The binder covers a largely helical surface of the WVELL protein from Bacillaceae, where aromatic side chains lie among charged and polar ones beside a loop. The starting design is a 73-residue minibinder.

Target sequence: MSSHHHAQKELIKELQRKNGSLSEEEARKWIELLWEDFEATRAKAGRKYRGSEMTEQIVRQWVTHYGAHLDEFIATNPKFNKYFGE

Starting binder: MPISRREARRIISRLISELSENFPEEAREHEPRLRRVARRARTLRELFRGVVRVLKDHPSLLFPALYFAKRVQ

All structures and mutation effects here are computed, not measured. Mutations are always in the binder, and each variant is built on and compared with the reference, the best design so far.

### Variant 1

Is complex formation favoured or disfavoured by Asn22Leu?

Result: Strongly disfavoured, in the prediction. Binder Asn22, in helix 1, touches and hydrogen-bonds to target His65. Leucine's side chain cannot make that bond, but no reliable complex emerges to show whether this is the cause.

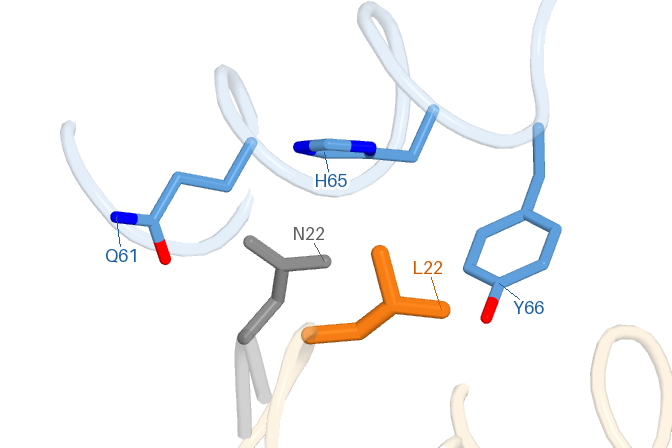
Asn22Leu laid onto the reference pose near target Gln61, His65 and Tyr66, with the old side chain gray, the new one orange and target residues blue. Only one of the repeated predictions is pictured each time, with dashes for its possible hydrogen bonds; a bond that most other predictions lack is treated as absent in the text.

### Variant 2

In which direction does Glu26Phe/Glu29Tyr/Tyr67Leu push binding?

Result: Upward, as modelled, and this becomes the reference. In helix 2, binder Phe26 gives up a salt bridge to target Arg42, keeps target Phe38 and Thr41, and reaches target Tyr49 and Ile58. Binder Tyr29 lies against target Thr41, Lys44 and Ala45, where glutamate made little contact. In helix 4, binder Leu67 loses a hydrogen bond to target His69 and exchanges target Tyr66 for Phe73. Added nonpolar contact probably helps, though this variant cannot apportion the credit.

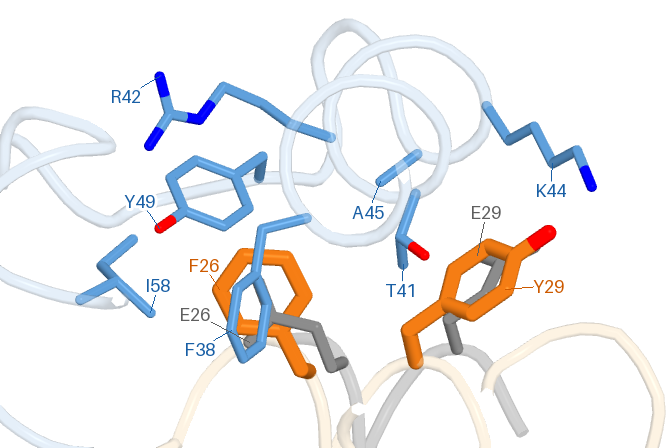
Glu26Phe and Glu29Tyr with target Phe38, Thr41, Arg42, Lys44, Ala45, Tyr49 and Ile58.

### Variant 3

What would you expect Phe23Asp/Phe26Glu/His58Ser to do to binding strength?

Result: It is predicted to weaken greatly, with no dependable binding arrangement. Acids replace the binder rings that cover target Phe38, Ile58 and their aromatic neighbours, and burying charge there is probably costly. Binder His58, a loop residue hydrogen-bonded to target Asp37 and Thr41, is also lost.

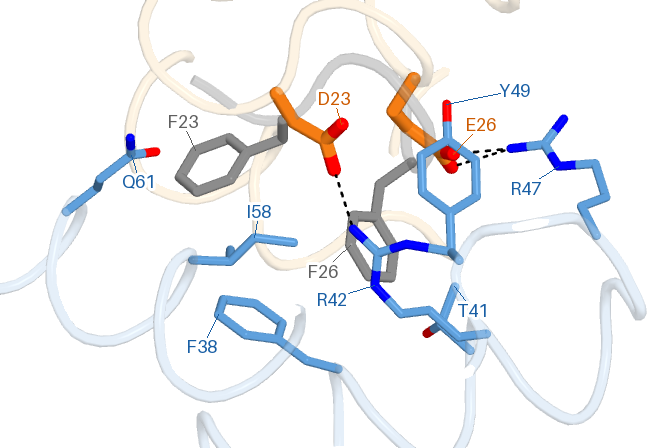
Phe23Asp and Phe26Glu with target Phe38, Thr41, Arg42, Tyr49 and Ile58.

### Variant 4

Is there any binding benefit from Tyr29Val?

Result: None; it is a predicted liability. Tyrosine spans target Thr41, Lys44 and Ala45, whereas valine only grazes Ala45 and seems too short for this patch.

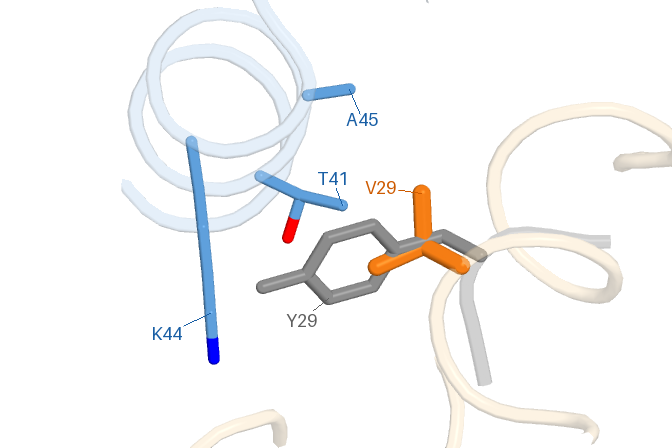
Tyr29Val with target Thr41, Lys44 and Ala45.

### Variant 5

Does Glu25Trp/Arg28Asp/Pro59His favour or disfavour complex formation?

Result: Formation is predicted to be heavily disfavoured. In helix 2, binder Trp25 reaches target Met54 and Ile58, and binder Asp28 forms a salt bridge with target Lys48. However, hydrogen bonds to the target backbone at Lys48 and Arg50 disappear, as does the packing of binder Pro59, in helix 4, against target Leu33, Asp37 and Tyr83. The losses apparently outweigh the gains.

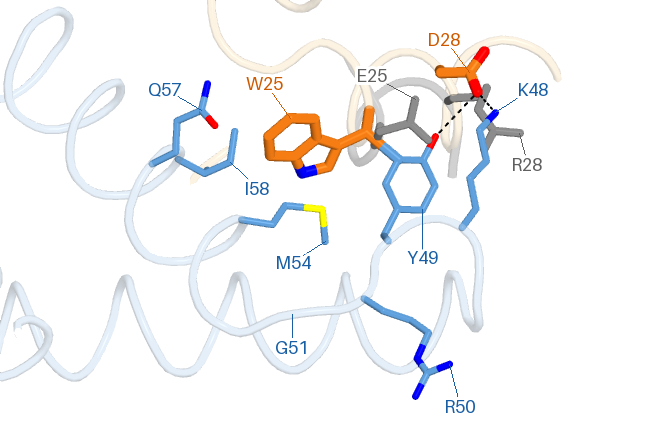
Glu25Trp and Arg28Asp with target Lys48, Tyr49, Arg50, Met54 and Ile58.

### Variant 6

Which way does Phe63Lys move binding?

Result: Sharply downward in the prediction, which cannot place the binder reliably. Binder Phe63, in helix 4, nestles among target Trp62, Tyr66, His69, Leu70 and Phe73. This largely hydrophobic pocket probably accommodates a charged lysine poorly.

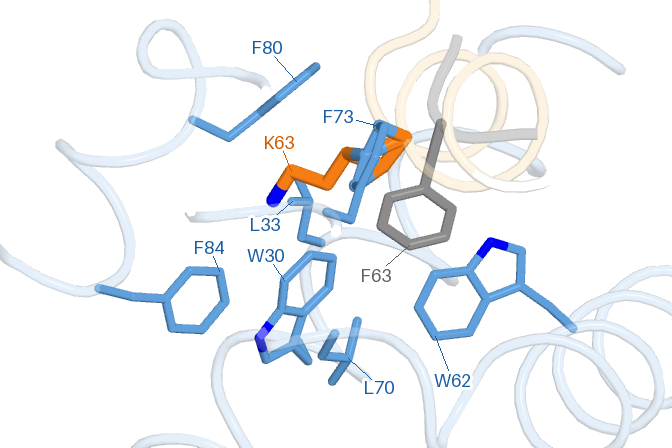
Phe63Lys with target Trp62, Leu70, Phe73 and Phe80.

### Variant 7

What, if anything, should Asn22Ile/His58Ser/Leu67Tyr do to binding strength?

Result: Probably nothing; predicted binding is similar, and the reference stays. Binder Ile22 contacts target Gln61, His65 and Tyr66 without a hydrogen bond, and binder Ser58 scarcely reaches target Asp37 and Thr41. Binder Tyr67 regains its bond to target His69. These effects may cancel, but a hydrogen bond from binder position 22 appears dispensable, leaving the Asn22Leu outcome unexplained.

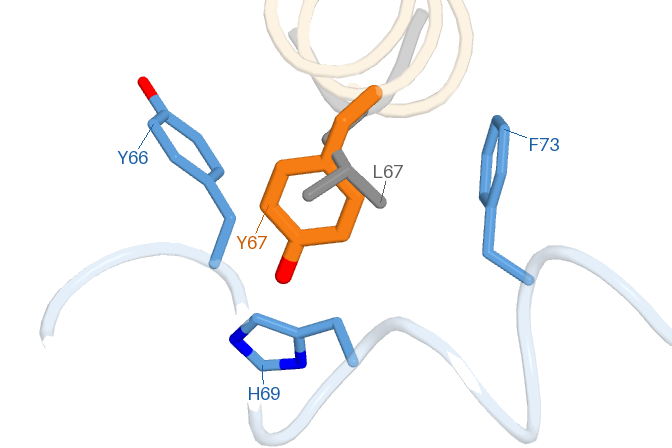
Leu67Tyr with target Tyr66, His69 and Phe73.

### Variant 8

Does binding gain anything from Tyr29Phe?

Result: No predicted benefit or harm, so tyrosine stays. Both rings cover target Thr41, Lys44 and Ala45, suggesting that the ring matters more than the hydroxyl.

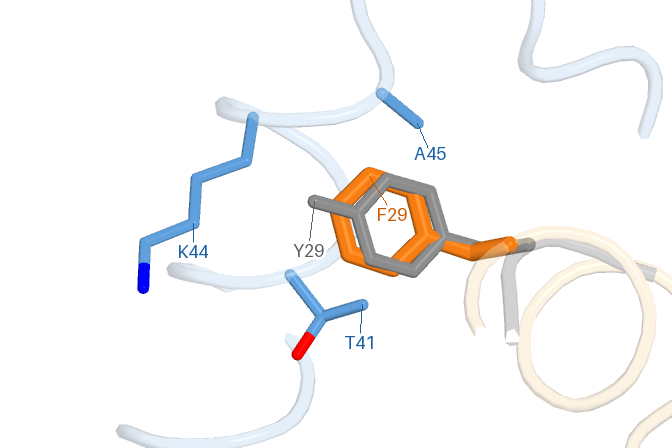
Tyr29Phe with target Thr41, Lys44 and Ala45.

### Variant 9

Is the complex favoured or disfavoured by Arg28Trp?

Result: Disfavoured, as computed. Binder Arg28 hydrogen-bonds to the backbone of target Lys48, despite the nearby positive charge of target Arg50. Tryptophan merely brushes target Ala45 and Arg50, so losing the bond probably costs more than removing the repulsion gains.

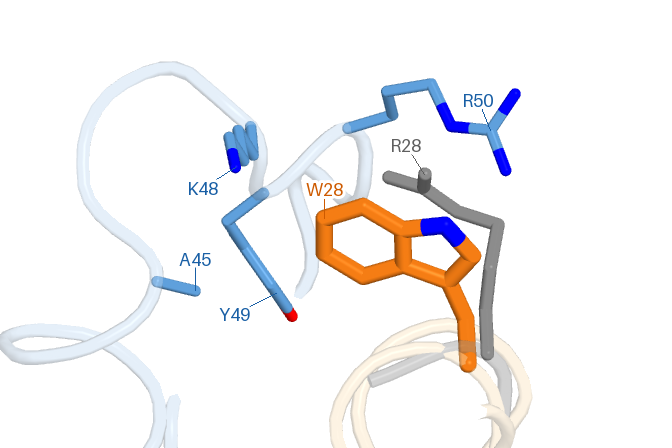
Arg28Trp with target Ala45, Lys48, Tyr49 and Arg50.

### Variant 10

In which direction does Phe26Glu shift binding?

Result: Downward, by prediction. Glutamate touches target Phe38, Thr41 and Arg42 but misses Tyr49 and Ile58, and binder Glu25 loses its hold on the target loop. This isolated reversal supports a contribution from binder Phe26 in variant 2.

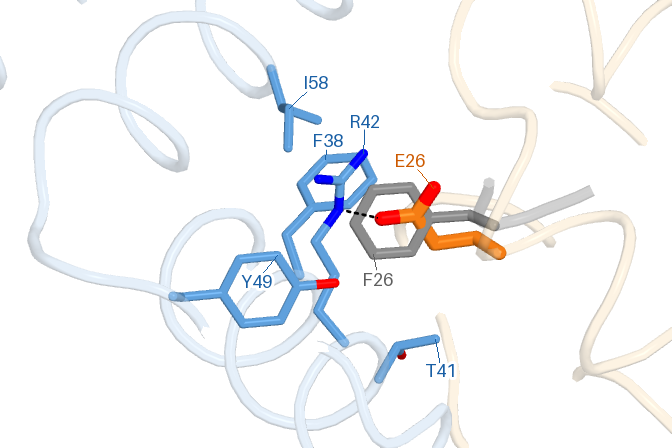
Phe26Glu with target Phe38, Thr41, Arg42, Tyr49 and Ile58.

### Variant 11

How would you expect Phe23Trp/Leu62Tyr/Phe63Trp to affect binding strength?

Result: Much weaker binding is predicted, without a trustworthy complex. In the reference, binder loop residue Phe23 fits against target Phe38, Ile58, Trp62 and Tyr66, binder Leu62 meets target Phe80, and binder Phe63 occupies its pocket. Larger side chains may overcrowd these sites, although none can be blamed individually.

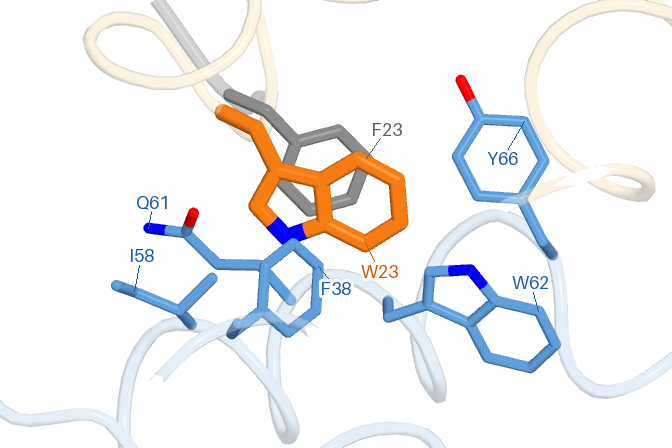
Phe23Trp laid onto the reference pose with target Phe38, Ile58, Gln61, Trp62 and Tyr66.

### Variant 12

Any binding benefit from Phe26Tyr/His58Trp/Phe63Tyr?

Result: None; it is a large predicted liability. Binder Tyr26 loses target Ile58, and binder Tyr63 loses target Tyr66 and His69. Binder Trp58 trades hydrogen bonds to target Asp37 and Thr41 for packing, and bonds to the target loop's backbone also vanish. Added hydroxyls, added bulk or both may disturb the fit.

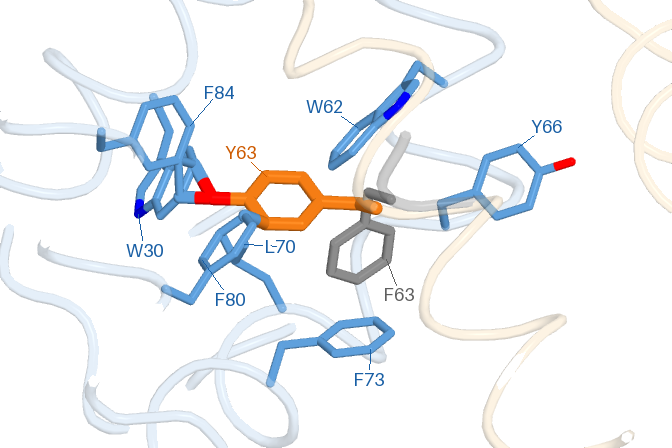
Phe63Tyr with target Trp62, Tyr66, Leu70 and Phe73.

### Variant 13

Does Leu61Lys favour or disfavour association?

Result: The prediction strongly disfavours it and yields no convincing complex. Binder Leu61, in helix 4, only skims target Asp37, so its contacts do not explain the loss. Leucine may instead support the binder's own fold.

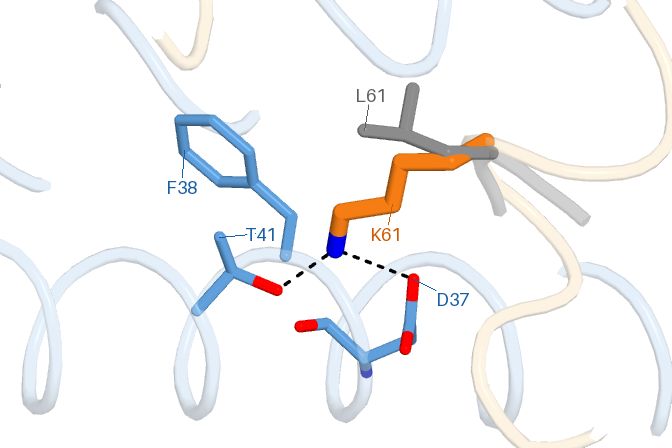
Leu61Lys with target Asp37, Phe38 and Thr41.

### Variant 14

Which way does His30Phe push binding?

Result: Upward, as computed, and the mutation joins the reference. In helix 2, binder Phe30 rests against target Thr41, which histidine hardly reached. Binder His58 also settles against that threonine but loses its bond to target Asp37, while binder Tyr29 leaves the threonine. Better nonpolar coverage here may explain the gain.

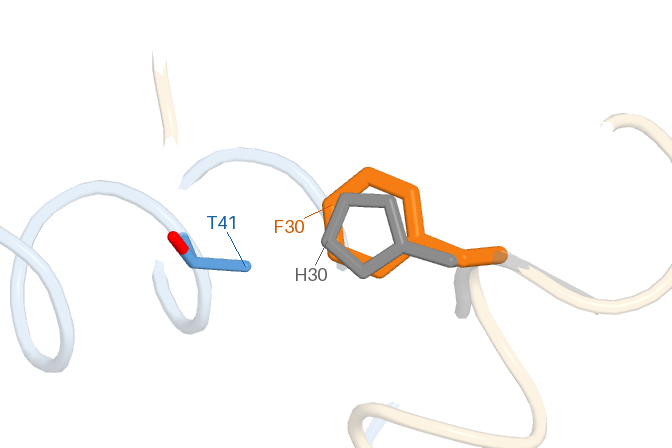
His30Phe with target Thr41.

### Variant 15

What would you expect Asn22Asp to do to binding strength?

Result: Probably nothing, according to the prediction, so asparagine stays. The similarly shaped aspartate keeps the hydrogen bond to target His65 and adds one to target Tyr66, without evident advantage.

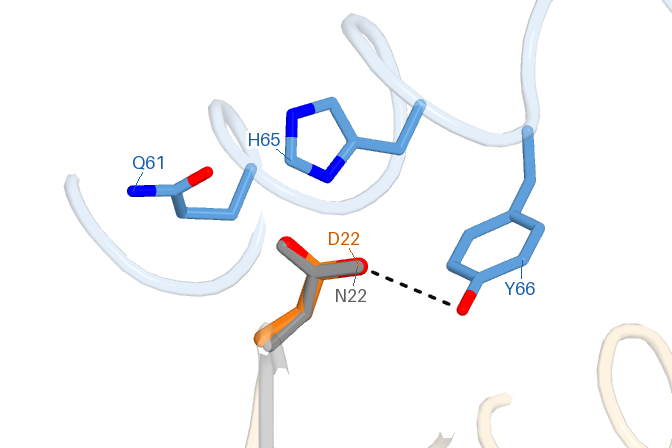
Asn22Asp with target Gln61, His65 and Tyr66.

### Variant 16

Is there any binding benefit from Pro64Ile?

Result: Yes, a predicted benefit, and it is carried forward. Both side chains contact target Tyr66 from helix 4. Elsewhere, binder Glu18 gains a hydrogen bond to that tyrosine, binder Phe23 reaches target Gln61, and binder Val52 meets target Tyr83. Some contacts go, including the salt bridge from binder Lys70 to target Glu72. Replacing proline may let the helix settle more favourably.

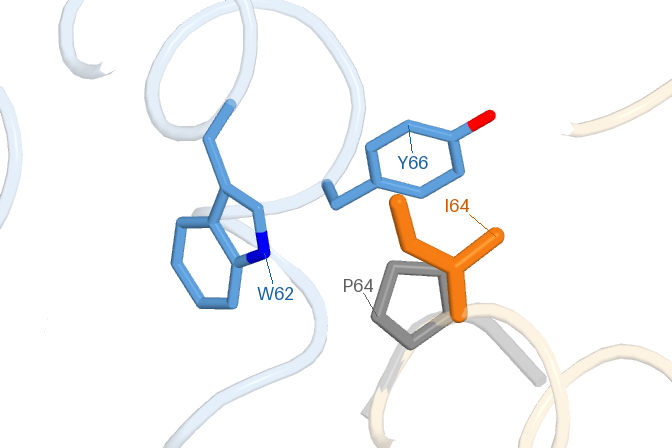
Pro64Ile with target Trp62 and Tyr66.

### What the target wants

The best design carries Glu26Phe/Glu29Tyr/His30Phe/Pro64Ile/Tyr67Leu. Its interface is confidently modelled, and its predicted binding is far better than the starting design's.

Final binder: MPISRREARRIISRLISELSENFPEFARYFEPRLRRVARRARTLRELFRGVVRVLKDHPSLLFIALLFAKRVQ

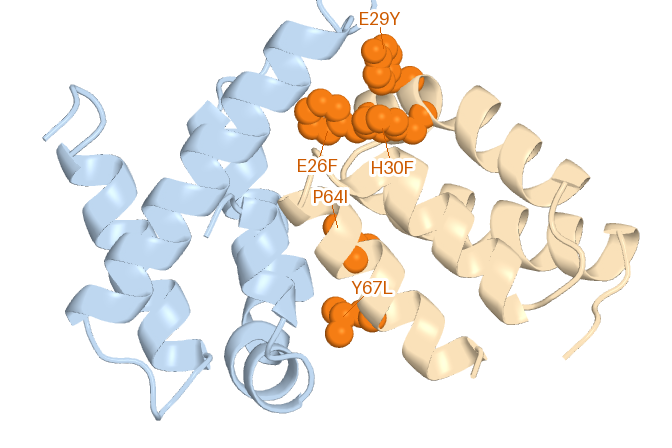
The final complex, with the target pale blue, the binder pale orange and side chains that differ from the start as orange spheres.

The predictions favour phenylalanine at binder positions 23 and 26, over target Phe38 and Ile58, and at binder position 63, among target Trp62, Leu70 and Phe73. Around this core, they favour a binder with an aromatic ring at 29, phenylalanine at 30, leucine at 61 and isoleucine at 64. At the edge, they support keeping binder Arg28, and less certainly Glu25, bonded to the target loop's backbone. Binder position 22 accepts asparagine or aspartate.

They disfavour a binder with charge at 26, 61 or 63, leucine at 22, tryptophan at 28 or valine at 29. Enlarging the core rings or placing an acid at binder position 23 also looks unfavourable, though that evidence comes only from combined mutations.